Student: The target is a SiaC family regulatory phosphoprotein domain-containing protein from the Bacteroidota/Chlorobiota group.

Target sequence: MESLKIEKTLNTPFVHLDPDTGKLEIKGRSVPENPLEFYTPINDWLERFKAQAAERVLSLDVELEYFNTSSSKCLLDVFKKIAQLKASGAAVEINWWCEEFDDDMIEAGKDYQDLLENITFNIRIIAEQ

Starting nanobody: QVQLQESGGGLVQAGGSLRLSCAASGRTSSIKAIGWFRQAPGKEREFVATVSWGGTIFVYADFVKGRFTLSRDNAKNMVYLQMNSLKPEDTAVYYCGAFLSLSGLTTVEGADYWGQGTQVTVSS

Predicted structure:
Amino acid sequence: MESLKIEKTLNTPFVHLDPDTGKLEIKGRSVPENPLEFYTPINDWLERFKAQAAERVLSLDVELEYFNTSSSKCLLDVFKKIAQLKASGAAVEINWWCEEFDDDMIEAGKDYQDLLENITFNIRIIAEQ
Amino acid sequence: QVQLQESGGGLVQAGGSLRLSCAASGRTSSIKAIGWFRQAPGKEREFVATVSWGGTIFVYADFVKGRFTLSRDNAKNMVYLQMNSLKPEDTAVYYCGAFLSLSGLTTVEGADYWGQGTQVTVSS
Repeated sequence: MESLKIEKTLNTPFVHLDPDTGKLEIKGRSVPENPLEFYTPINDWLERFKAQAAERVLSLDVELEYFNTSSSKCLLDVFKKIAQLKASGAAVEINWWCEEFDDDMIEAGKDYQDLLENITFNIRIIAEQ
Repeated sequence: QVQLQESGGGLVQAGGSLRLSCAASGRTSSIKAIGWFRQAPGKEREFVATVSWGGTIFVYADFVKGRFTLSRDNAKNMVYLQMNSLKPEDTAVYYCGAFLSLSGLTTVEGADYWGQGTQVTVSS
């Protein structure tokens, strides 16, 4: 299957889903006017990846400067899709990257981690210089 | 055991506002989310809005369209539903439900505990 690549905008994050390496990335700012429309291709890609998930290793890196409330549910749906890949036989992890001292983003990561009981969800700190 | 108690219902004119409260007690450490549902006469109970216990994740039904806002008081185990621009169609008994798992955060079947409900009546 082909990779999914979405270029960053002021209101939407960069996305790269690489089926060959298993490296998945969402980076930037998530305040789309239509969050369901933005996130649907990502969830569709993950659903199709199930066919080759057995014994694969996947890592999703999320580094968001900000996300709005409508994106919060869409992100949970993405994380649930990652969890479903584990049930299909993949080894999966999610890395939630936060700037040091961004307490709101750190607490958001803890909330997702708490909700996602059966998946490795790591909170990663980016040290500021 | 989780116990939920709603308050804040009442009679209001169309265009008005009400703030509903849901107080959680008992083994609240097991709660993953609190949701609001409503049941109008002759209709099935329907999803309104859910917030994660940590207060970061919000889900709203489409009919809300920004008129209702969830919030959580971290210190008091309270969830609030601020309802603005109320319409006669919003008339219903409003229930809060507690979810102990991710399953069905927007469904009646997914909620593990319920409050007794509070009546909201919107007159024209």

Tutor: All structures and binding outcomes here are computed predictions, with no measurements behind them.

Student: Numbering sequentially along each chain, if the binder carried G54R, G55H and I57R in CDR2, would binding get stronger?

Tutor: The start has no reliable pose, so the old contacts are unknown. Binding is predicted to weaken, and the start remains our baseline. The mutant cannot be placed reliably either, leaving the cause open.

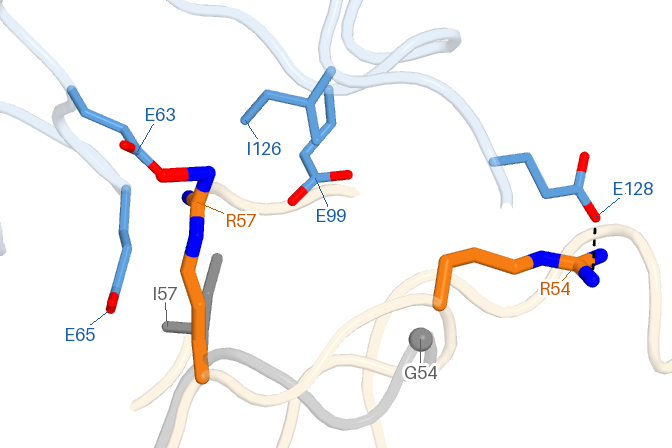
I57R and G54R near target Glu63, Glu65 and Glu99, with the old binder overlaid on the new pose, old side chains gray, new ones orange and target residues blue. The close-ups each come from a single predicted structure, whose polar contacts are dashed; the discussion ignores those that don't recur across predictions.

Student: What happens with I57V alone, where Ile57 has no known contacts?

Tutor: Predicted binding goes up, and this becomes the baseline. A credible pose appears, with Val57 against target Lys73, Leu76 and Tyr112. Valine keeps isoleucine's branched, nonpolar character with one carbon fewer, which may suit a tight space.

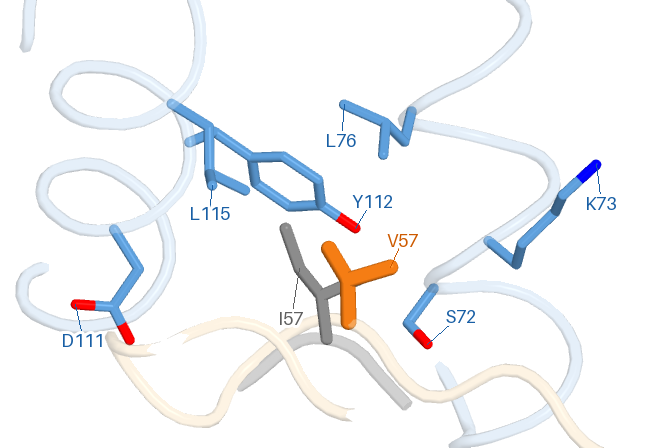
I57V among target Lys73, Leu76 and Tyr112.

Student: Beside Val57, binder Phe58 rests on target Thr69 and makes a backbone hydrogen bond to Ser72, while Leu105 in CDR3 grazes target Leu76. Is binding preserved with V57L, F58D and L105F?

Tutor: No, it is predicted to fall sharply, with no dependable pose. Leucine's different branching or the lost ring at 58 could be responsible, but the replacements cannot be separated.

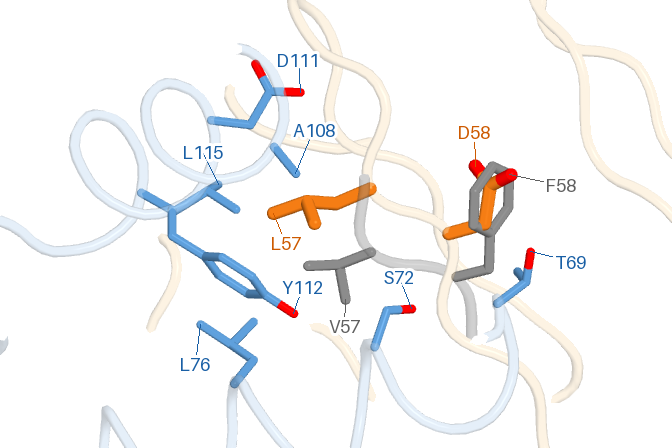
V57L and F58D near target Thr69, Ser72, Leu76 and Tyr112.

Student: Leu102 in CDR3 lies against target Leu115. Which direction does affinity move with L102W?

Tutor: Steeply downward in the prediction, and the binder's placement becomes uncertain. Tryptophan is also hydrophobic, but its double ring may be too large here.

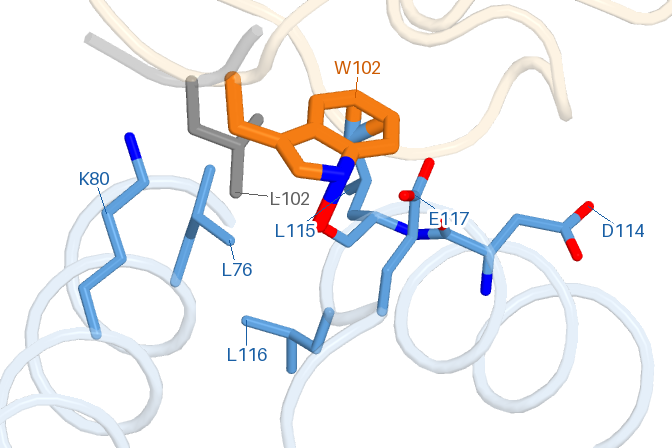
L102W near target Lys80 and Leu115.

Student: Lys32 in CDR1 forms a salt bridge with target Glu117 and a hydrogen bond to the backbone of target Asp114. Suppose someone swapped in K32N, with F58L and L105V at the contacts with target Thr69 and Leu76. Would that be an upgrade?

Tutor: No, a large predicted downgrade, without a trustworthy pose. Neutral asparagine cannot keep the salt bridge, though either accompanying replacement might also hurt.

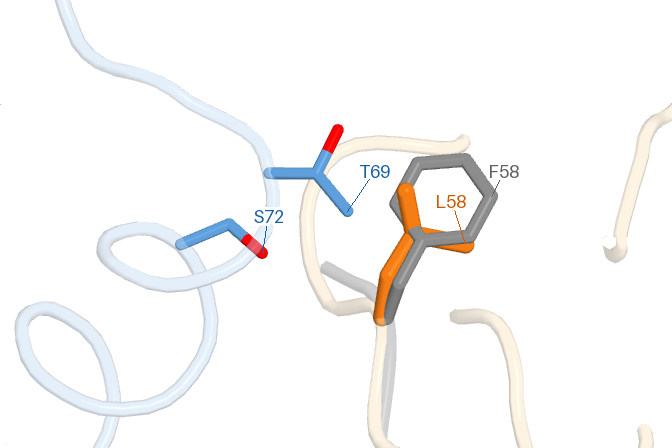
F58L beside target Thr69 and Ser72, with the mutant overlaid on the earlier pose.

Student: True or false: with only F58Y, changing the ring on target Thr69, the binder no longer binds as well as the baseline.

Tutor: True, it is expected to bind far less well, and no clear pose emerges. Tyrosine adds only a hydroxyl, and the contacts do not explain so large a loss.

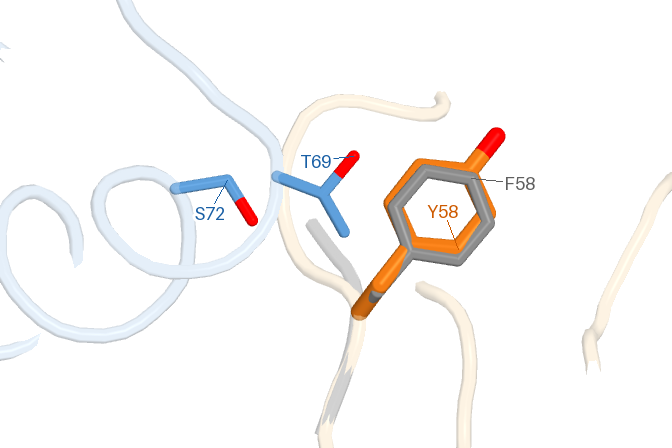
F58Y beside target Thr69 and Ser72, superimposed on the earlier pose.

Student: Gly55 in CDR2 just brushes target Asp111. Would G55R strengthen binding?

Tutor: No, modelled binding weakens greatly, leaving the pose unresolved. The loop may need glycine's backbone freedom, or lack room for arginine despite the nearby negative charge.

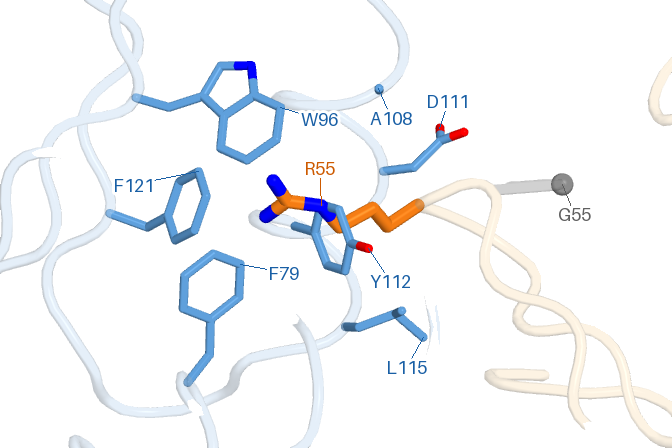
G55R near target Ala108, Asp111 and Tyr112, laid onto the earlier pose.

Student: Binder Val57 sits against target Lys73, Leu76 and Tyr112. What happens in the V57Y mutant?

Tutor: Predicted binding drops a long way, with no convincing placement. Since valine also outperforms isoleucine, an aromatic ring probably overfills this spot.

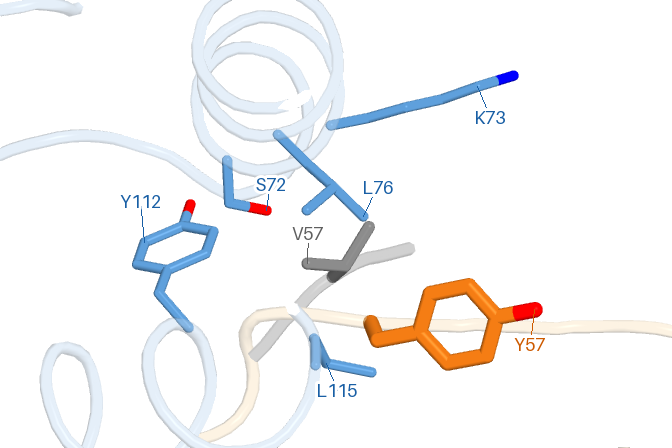
V57Y among target Lys73, Leu76 and Tyr112.

Student: Binder Leu105 makes only glancing contact with target Leu76. Is binding preserved with L105W?

Tutor: Preserved and greatly improved, by prediction, so L105W joins I57V in the baseline. Trp105 lies against both Leu76 and Leu115 of the target, and binder Leu102 gains a backbone hydrogen bond to target Lys80. The broad ring plausibly covers a hydrophobic helical surface that leucine hardly reaches.

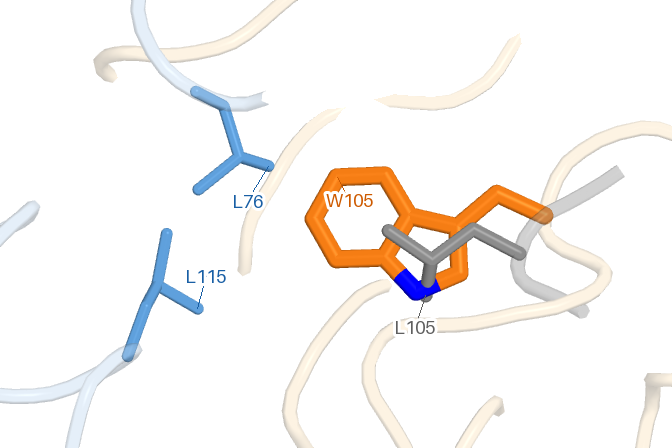
L105W with target Leu76 and Leu115.

Student: Thr56 in CDR2 nestles among target Phe67, Ala108, Asp111 and Tyr112, hydrogen bonding to Asp111. Which way does affinity move with T56G?

Tutor: Far downward in the prediction, and the pose becomes unreliable. Removing the side chain presumably sacrifices both packing and the hydroxyl's bond, and may loosen the loop.

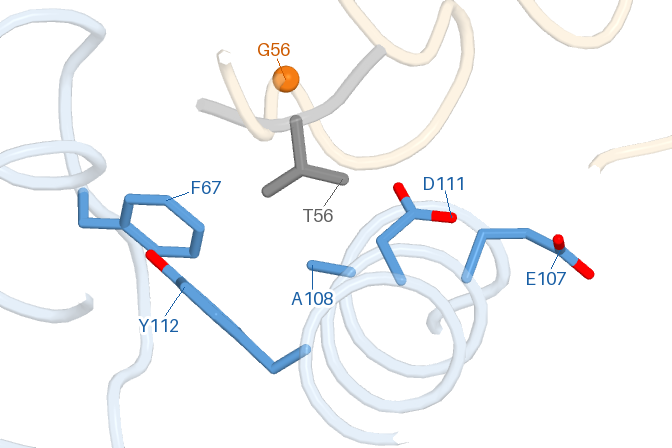
T56G among target Phe67, Ala108, Asp111 and Tyr112.

Student: In CDR2, Ser52 touches target Leu115, Phe58 meets target Thr69 and Ser72, and Val59 skims target Lys73. Would S52L, F58S and V59E be an upgrade?

Tutor: No, a severe computed downgrade, with no settled pose. Losing the ring is a reasonable suspect, given the sensitivity at 58, but added bulk at 52 or charge at 59 could contribute.

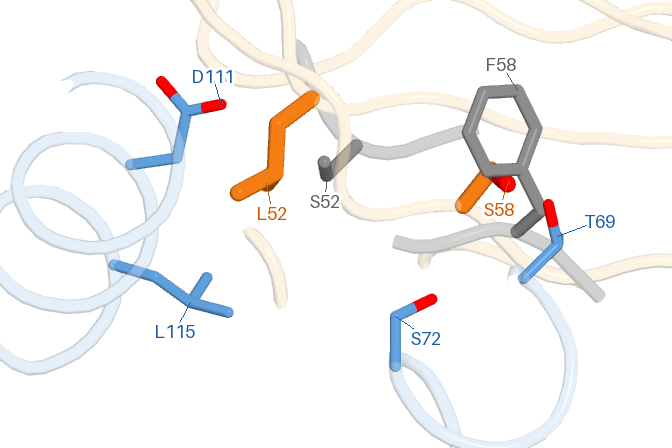
F58S and S52L near target Thr69, Ser72, Asp111 and Leu115.

Student: Take Ser52 and Phe58 again, plus Val57 against target Lys73, Leu76 and Tyr112. True or false: with S52M, V57W and F58Q, binding falls short of the baseline.

Tutor: True, it is predicted to fall far short, and the new contacts are uncertain. Crowding at 57 and ring loss at 58 would fit earlier mutants, though neither is isolated here.

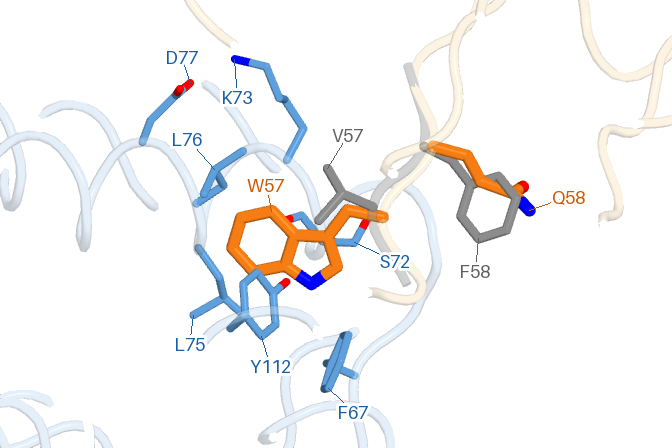
V57W and F58Q near target Ser72, Lys73, Leu76 and Tyr112, overlaid on the earlier pose.

Student: If the binder carried T56L, replacing the threonine that touches target Phe67 and bonds to Asp111, would binding get stronger?

Tutor: No, it is expected to weaken greatly, without a well-defined pose. Leucine is larger and lacks the hydroxyl. Together with T56G, this suggests the site needs threonine's compact shape, its hydrogen bond, or both.

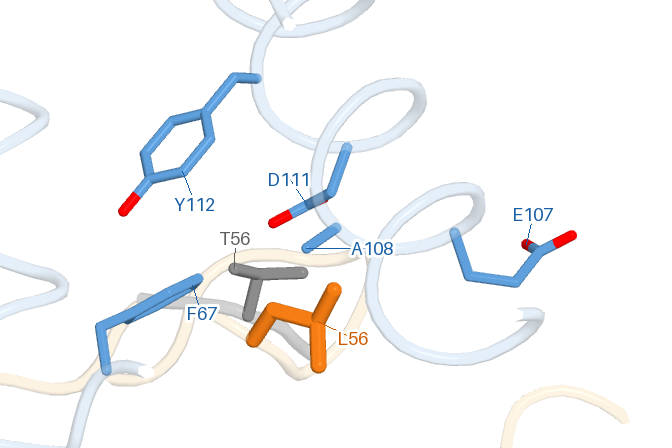
T56L among target Phe67, Ala108, Asp111 and Tyr112.

Student: Ser103 in CDR3 scarcely reaches target Lys80. What happens with S103I?

Tutor: Modelled binding falls heavily, and the binder has no secure placement. So light a contact does not explain that; perhaps a branched, nonpolar side chain disturbs the loop carrying Trp105.

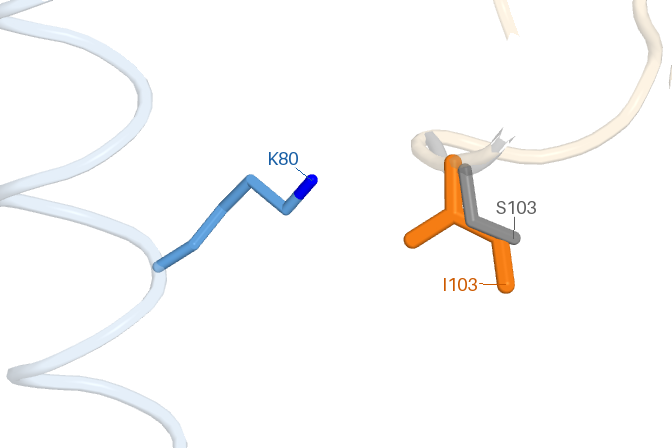
S103I beside target Lys80, superimposed on the earlier pose.

Student: Binder Ser52 meets target Leu115, Gly54 grazes target Asp111, and Val57 holds its spot by target Tyr112. Is binding preserved with S52N, G54L and V57I?

Tutor: No, predicted binding is much reduced, and the pose is doubtful. V57I undoes an earlier gain, and the other replacements might crowd the loop, but their shares are unknown.

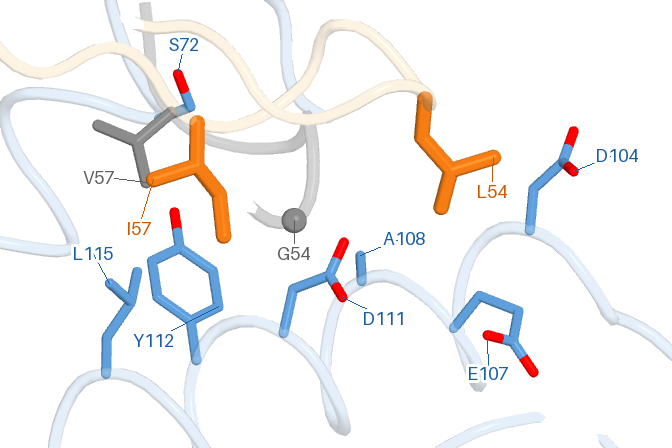
V57I and G54L near target Ser72, Asp111, Tyr112 and Leu115.

Student: Binder Leu102 rests against target Lys80 and Leu115, with a backbone bond to Lys80. Thr106 and Asp112, also in CDR3, have no consistent target contact. Which direction does affinity move with L102A, T106D and D112A?

Tutor: Upward in the prediction, and all three are kept. Ala102 retains the backbone bond and the Leu115 contact but stops packing against Lys80, while Asp106 and Ala112 still make no lasting contact. In CDR2, Ser52 and the backbones of Gly55 and Thr56 gain hydrogen bonds to target Asp111. The binder may settle differently, though no single replacement can take the credit.

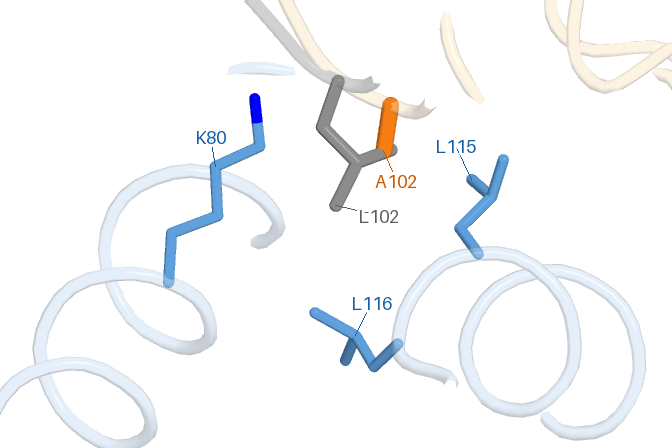
L102A near target Lys80, Leu115 and Leu116.

Student: Which design is best overall?

Tutor: The one carrying I57V, L102A, L105W, T106D and D112A. It has a confidently modelled interface and is predicted to bind far better than the start.

Final sequence: QVQLQESGGGLVQAGGSLRLSCAASGRTSSIKAIGWFRQAPGKEREFVATVSWGGTVFVYADFVKGRFTLSRDNAKNMVYLQMNSLKPEDTAVYYCGAFLSASGWDTVEGAAYWGQGTQVTVSS

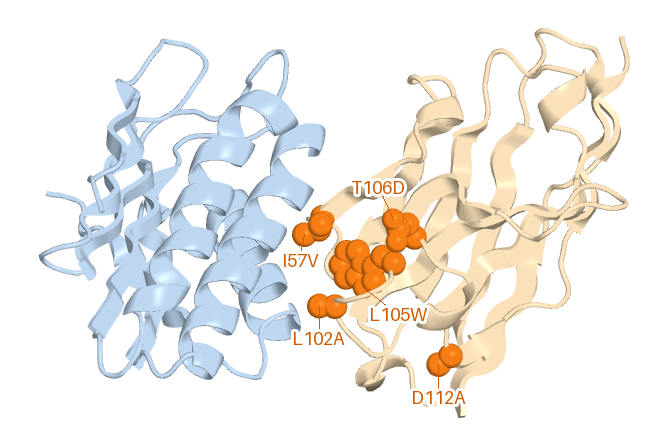
The whole final complex, with the target pale blue, the binder pale orange and side chains that differ from the start as orange spheres.

Student: What does this target want from a binder?

Tutor: The predictions favor a closely fitting CDR2. Binder Ser52, Gly54, Gly55 and Thr56 surround target Asp111 with hydrogen bonds, largely from the backbone. Threonine suits 56, a small branched valine suits 57 against target Lys73 and Tyr112, and phenylalanine suits 58 on target Thr69, with Val59 also meeting target Lys73.

In CDR3, they favor tryptophan at 105 across target Leu76 and Leu115, while alanine suffices at 102, at least alongside T106D and D112A. In CDR1, positively charged Lys32 pairs with target Asp114 and Glu117.

They argue against arginine at 55, glycine or leucine at 56, side chains larger than valine at 57, even an added hydroxyl at 58, tryptophan at 102 and isoleucine at 103. Among the positions tried, extra bulk is predicted to help only at 105.